# Substitutions in a minibinder against a putative pre-16S rRNA nuclease

The target is a putative pre-16S rRNA nuclease from Pseudomonadota.

Target sequence: MSGPRLLLGFDYGTRQIGVAVGQAITGQARELCVLKAQNGVPDWSRVEQLVKEWRPDAMVVGLPLNMDGTPSEMSERAERFARRLHGRFGLPVHTHDERLTTFEAKGYRLAQGQRDGYRRRPVDALAAALLLEGWLAERPAG

Starting binder sequence: MSDEEVLRDAEISFMFYKHSRKRYFFEKRNGKEPTKEELEERKKQMIQDLKNFLDFVKKNAEKLTDAQLKEFEKKLKQ

All structures here, and all verdicts on whether binding rises, falls or holds, are computed rather than measured.

1. Q: What happens when the binder takes Asp9 to Glu, Phe16 to Ile and Asp49 to Phe? A: Computed binding goes down sharply, so the starting design remains the parent, the best design so far. On the binder's first helix, Asp9 forms a salt bridge with target Arg5, and Phe16 nestles among target Leu6, Val21, Gly22, Gln23, Arg30 and Trp54. On its second helix, Asp49 pairs with target Arg30. The variant cannot be placed reliably, so losing the ring at 16 and the charge at 49 are only plausible causes.

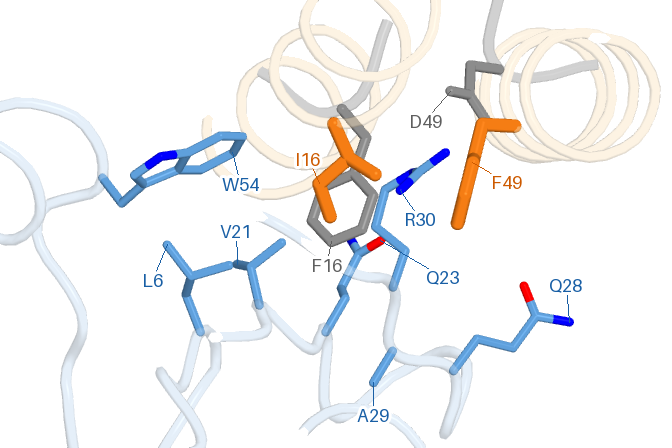
Binder Phe16 to Ile and Asp49 to Phe near target Val21, Arg30 and Trp54, with old side chains gray, new ones orange and target residues blue. Each close-up shows one of several predicted models, with close polar atoms joined by dashes; a bond that most other predictions lack is treated as absent in the text.

2. Q: How does binder Arg8 to Lys fare on its own? A: It is expected to hurt. From the first helix, Arg8 lies against target Arg5, hydrogen-bonds to the backbone of target Arg55 and forms a salt bridge with target Asp57. Lysine keeps the charge but lacks arginine's broad guanidinium group, which can serve several partners at once. The new complex is uncertain, but the result suggests that positive charge alone is not enough.

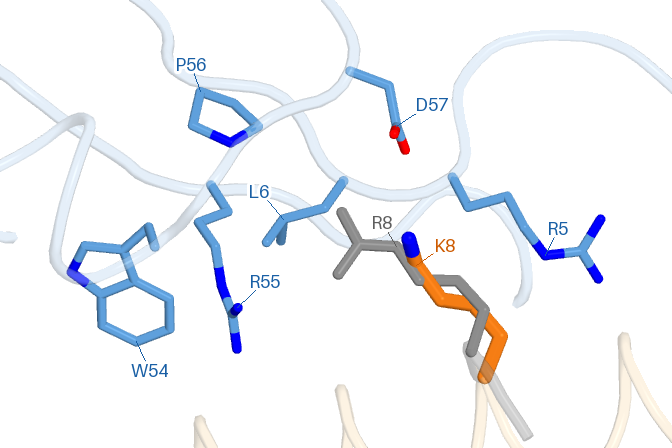
Binder Arg8 to Lys, with target Arg5, Arg55 and Asp57.

3. Q: What about Arg8 to Ser, Met15 to Glu and Phe16 to Ile, all on the binder's first helix? A: The combination underperforms badly in silico and yields no dependable binding geometry. Serine is probably too short to reach target Asp57. Binder Met15 and Phe16 both rest against target Trp54, whose ring may be poorly served by a charged glutamate and a smaller isoleucine.

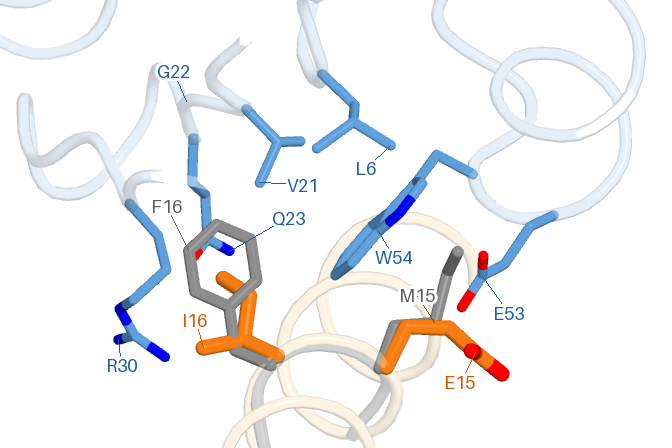
Binder Phe16 to Ile and Met15 to Glu, laid onto the parent's pose, with target Val21, Glu53 and Trp54.

4. Q: What follows from Ile12 to Gln, Arg29 to Asp and Gln45 to Asp in the binder? A: They are expected to reduce affinity greatly. Ile12, on the first helix, fits against target Arg5, Leu6 and Gln23, and a polar amide may suit that spot poorly. The acids look reasonable on charge alone, since loop residue Arg29 sits near target Arg120 and second-helix Gln45 touches target Arg30. Without a trustworthy model of the variant, the blame cannot be divided.

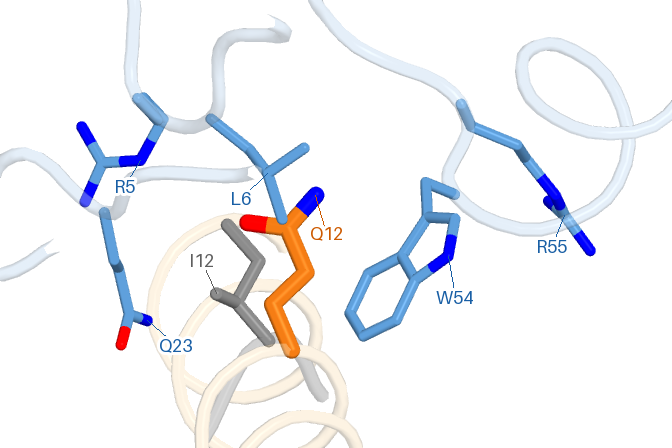
Binder Ile12 to Gln, with target Arg5, Leu6 and Gln23.

5. Q: How does the binder respond to Asp9 to Glu, Met15 to Gln and His19 to Lys? A: Computed binding falls steeply, and the variant's position is unresolved. In the parent, Met15 and His19 cover target Trp54 from the first helix, with His19 also meeting target Leu32. An amide and a flexible cation may cover these nonpolar side chains less well. Glu9 keeps its charge, though its extra length could disturb the pairing with target Arg5.

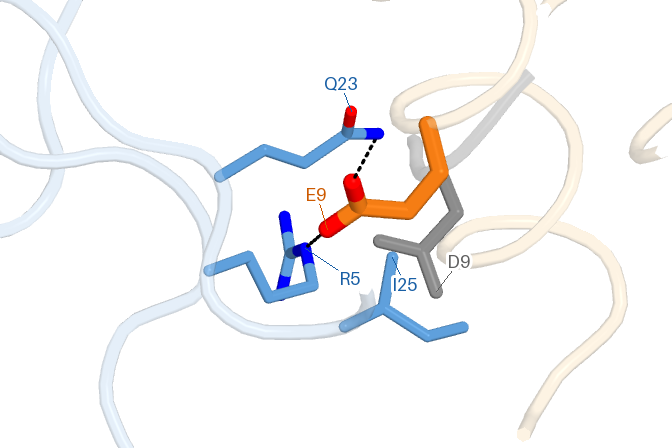
Binder Asp9 to Glu, with target Arg5, Gln23 and Ile25.

6. Q: What do binder Arg8 to Pro, Arg29 to Tyr and Asp49 to Trp do together? A: They are expected to hurt. The substitutions remove the charges that pair with target Asp57 and Arg30, and proline tends to disrupt a helix. Tyr29 would end any repulsion from target Arg120, but no reliable structure shows what the new side chains touch.

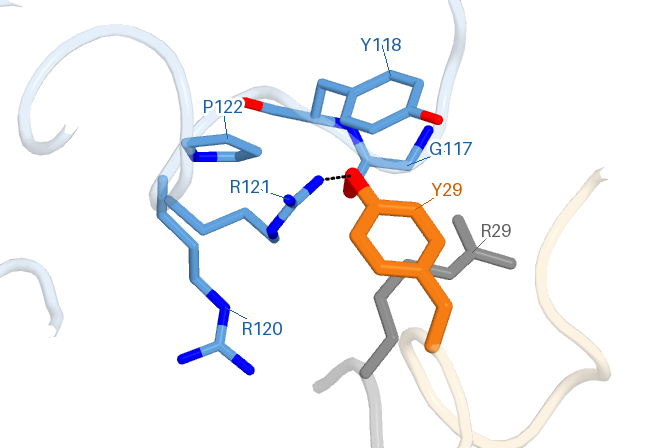
Binder Arg29 to Tyr, with target Tyr118, Arg120 and Arg121.

7. Q: What is the effect of binder Arg8 to Asn alone? A: The variant underperforms the parent in silico, with no well-defined placement on the target. Asparagine can form hydrogen bonds, but it is short and neutral, so it probably cannot link target Asp57 and the Arg55 backbone as arginine does. Together with the lysine result, this points to a preference for arginine itself.

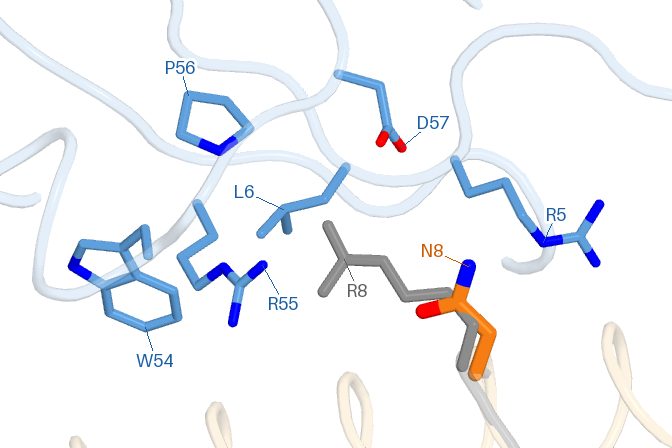
Binder Arg8 to Asn, with target Arg5, Arg55 and Asp57.

8. Q: What if the binder takes Met15 to Lys, Arg23 to Lys and Arg29 to Lys? A: Computed binding goes down. Lys15 puts a charge where methionine lies against target Trp54. Further along the first helix, Arg23 hydrogen-bonds to the backbone of target Glu31 and Leu32, an arrangement lysine may struggle to copy. Both explanations are tentative, because the variant's contacts cannot be read with confidence.

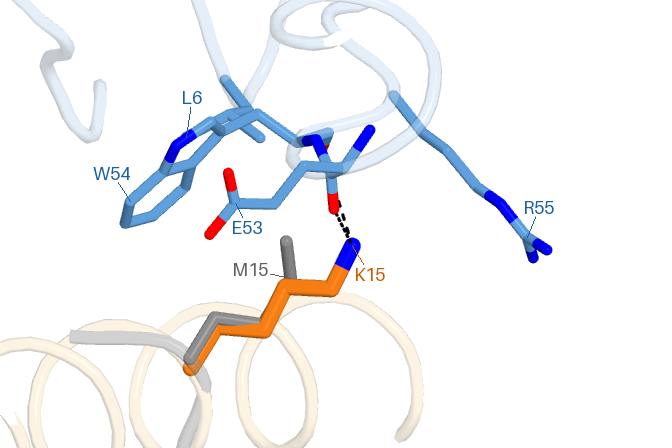
Binder Met15 to Lys, with target Glu53, Trp54 and Arg55.

9. Q: How does Lys75 to Arg, on the binder's third helix, turn out? A: Computed binding is essentially unchanged, and the parent stays. Neither side chain makes lasting contact with the target, which fits a neutral result for a substitution that also preserves charge.

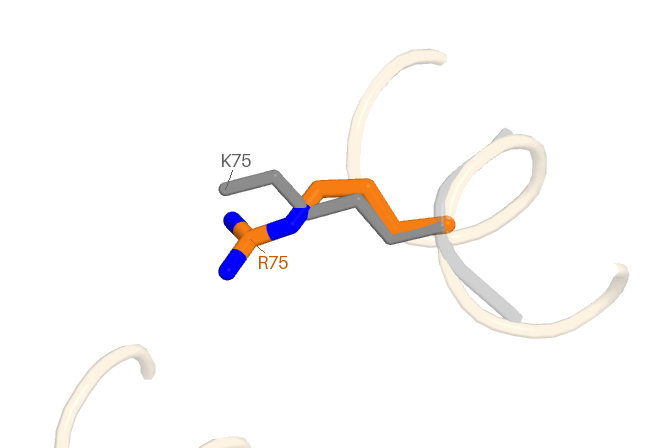
Binder Lys75 to Arg, with no target residue close enough to draw.

10. Q: What comes of Glu5 to Tyr, early in the binder's first helix? A: It is expected to enhance affinity greatly, and this design becomes the parent. Glu5 lies along target Arg5 and forms a salt bridge with it. Tyrosine gives up the bridge, keeps the contact and also reaches target Ser2, while binder Phe16 slips away from target Gly22. Aromatic rings often sit well against arginine, so the broader surface may explain the gain.

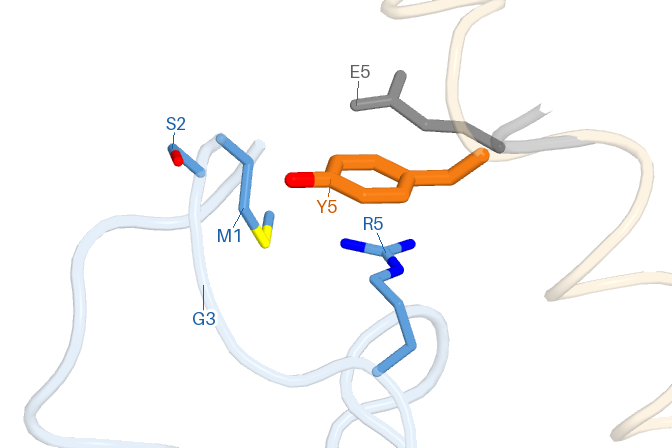
Binder Glu5 to Tyr, with target Ser2 and Arg5.

11. Q: With Tyr5 in place, what do binder Arg29 to Asn, Asp49 to Ala and Phe56 to Trp bring? A: They are expected to reduce affinity. Ala49 only grazes target Arg30, where aspartate makes a salt bridge. On the second helix, Trp56 fails to keep phenylalanine's contact with target Ile25. Binder position 29 stays marginal, brushing target Arg119 instead of Asp116 and Tyr118. Elsewhere, binder Ser13 gains a hydrogen bond to target Gln23, binder Phe16 trades target Leu6 for Gly22, and binder Lys32 nears the like-charged target Arg119. The losses at 49 and 56 seem the likeliest causes.

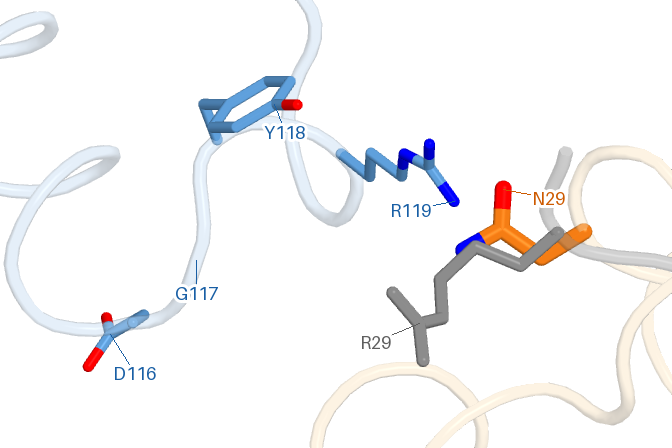
Binder Arg29 to Asn, with target Asp116, Tyr118 and Arg119.

12. Q: How do binder Tyr5 to Glu, Gln45 to Asn and Lys75 to Arg fare together? A: The variant outperforms the parent in silico and replaces it. Glu5 restores the salt bridge with target Arg5, and Asn45 keeps glutamine's contact with target Arg30. Lys75 sits near the like-charged target Arg55 in the outgoing parent, whereas Arg75 has no stable partner. The binder also shifts: its His19 gains a hydrogen bond to the backbone of target Glu31, its Asp9 takes over from its Arg8 in pressing against target Arg5, and its Phe16 exchanges target Leu6 for Gly22. Only Asn45 distinguishes this sequence from the neutral variant of step 9, so the shorter amide may be what allows a better fit.

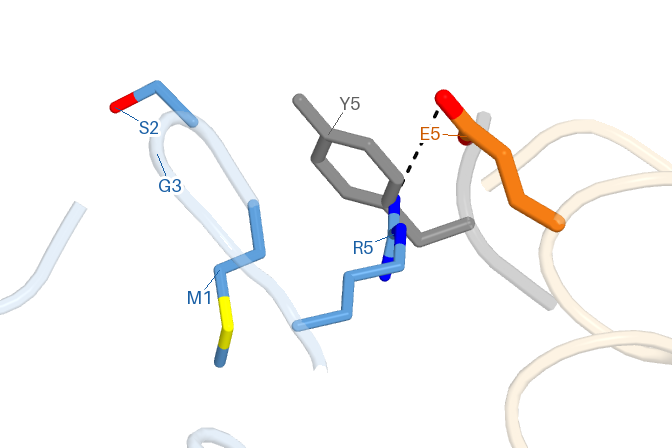
Binder Tyr5 to Glu, with target Ser2 and Arg5.

13. Q: What does Glu33 to Pro do in the loop after the binder's first helix? A: It performs about the same in silico and is not carried forward. Neither residue engages the target consistently, and loops often accommodate proline more easily than helices do.

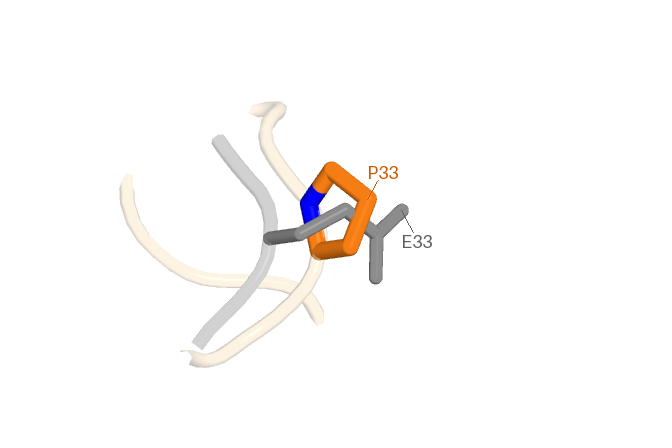
Binder Glu33 to Pro, with no target residue near enough to show.

14. Q: What is the result of binder Arg23 to Gln? A: Computed binding goes down a long way. In this parent, Arg23 leans on target Glu31 and forms a salt bridge with it, while glutamine offers a hydrogen bond to that residue's backbone instead. New contacts from binder Arg29 to target Arg121, and from binder Thr35 to target Asp116 and Arg119, do not compensate. The charge pair therefore appears important.

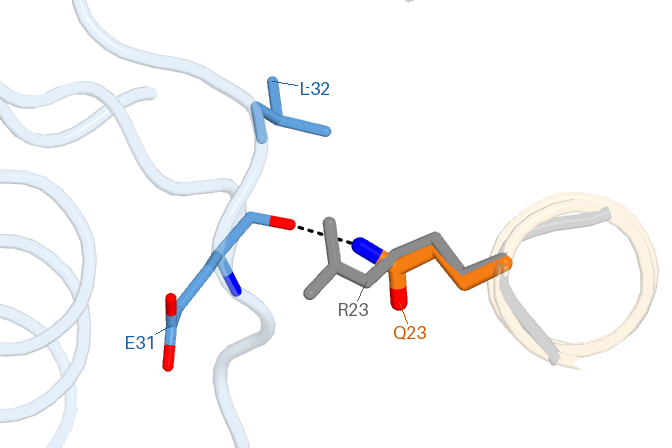
Binder Arg23 to Gln, with target Glu31 and Leu32.

15. Q: Where do binder Arg8 to Asp, Glu38 to Val and Asn45 to Gln lead? A: They are expected to hurt severely. Asp8 loses arginine's links to target Arg55 and Asp57 and merely skims target Arg5. Val38, on the second helix, finds a new contact with target Tyr118, and Gln45 still meets target Arg30. The binder moves, and its Arg23 swaps the salt bridge with target Glu31 for backbone hydrogen bonds. Its His19 and Asn52 also lose their hydrogen bonds to target Glu31 and Gln28, respectively. The charge reversal at 8 is a natural suspect, but undoing Asn45 may matter too.

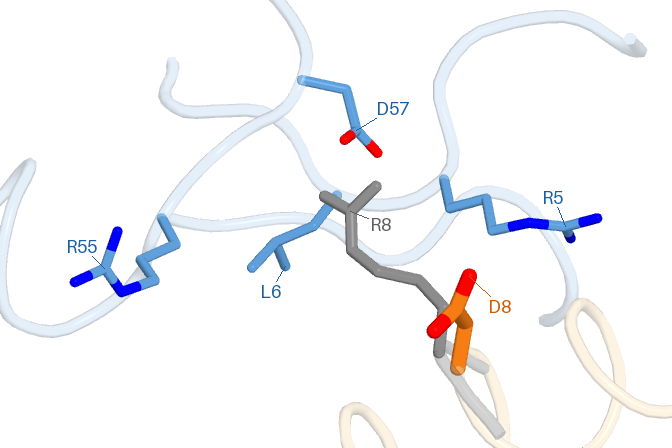
Binder Arg8 to Asp, with target Arg5, Arg55 and Asp57.

16. Q: What about Glu5 to Val, Arg8 to Ala and Ser13 to Gly on the binder's first helix? A: This set underperforms by a wide margin in silico. The salt bridges from 5 and 8 to target Arg5 and Asp57 disappear, leaving Val5 without a steady partner and Ala8 just brushing target Arg5. Gly13, like serine, hardly reaches target Gln23, and it may loosen the helix. The binder shifts as well, again losing the His19 hydrogen bond and Arg23 salt bridge to target Glu31.

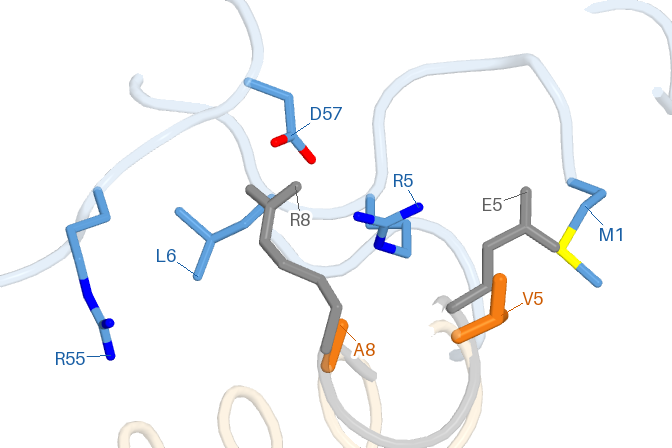
Binder Arg8 to Ala and Glu5 to Val, with target Arg5, Arg55 and Asp57.

17. Q: How does binder Asp49 to Glu fare alone? A: It is expected to reduce affinity drastically, and no convincing complex emerges. Aspartate forms a salt bridge with target Arg30, and glutamate carries the same charge on a side chain one methylene longer. The pairing presumably depends on reach and geometry as well as charge.

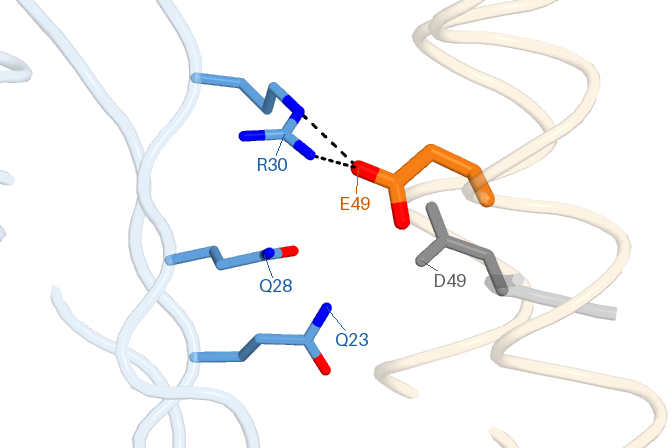
Binder Asp49 to Glu, with target Gln23, Gln28 and Arg30.

The best design overall comes from step 12: MSDEEVLRDAEISFMFYKHSRKRYFFEKRNGKEPTKEELEERKKNMIQDLKNFLDFVKKNAEKLTDAQLKEFEKRLKQ

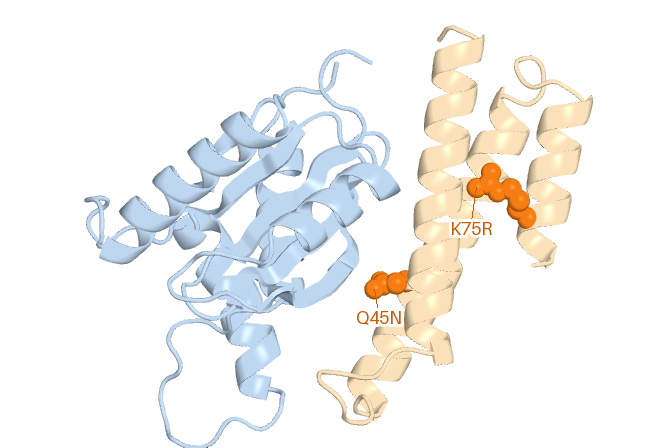
The final complex, with the target pale blue, the binder pale orange and the side chains changed by Gln45 to Asn and Lys75 to Arg as orange spheres.

This design far outperforms the start in silico, and its interface is predicted with confidence. It differs only by Gln45 to Asn and Lys75 to Arg, since position 5 returns to glutamate.

So what does this target want? The predictions favor a first helix with a largely nonpolar center: binder Ile12 against target Leu6, Phe16 against target Val21 and Trp54, and Met15 and His19 around that same tryptophan. These positions change only in combinations, so their individual weights are uncertain.

Around that center, the predictions favor well-matched charges. The clearest cases are binder Arg8 for target Asp57, binder Arg23 for target Glu31 and binder Asp49 for target Arg30, each supported by a single substitution. Binder Glu5 and Asp9 attend to target Arg5, though tyrosine also serves well at 5. On the second helix, the models prefer the short amide of Asn45 beside target Arg30, with binder Asn52 bonding to target Gln28 and binder Phe16 covering target Ile25.

They argue against replacing binder Arg8, neutralizing Arg23, lengthening Asp49 or making the center more polar. At positions 8 and 49, even a substitution that keeps the charge lowers computed binding.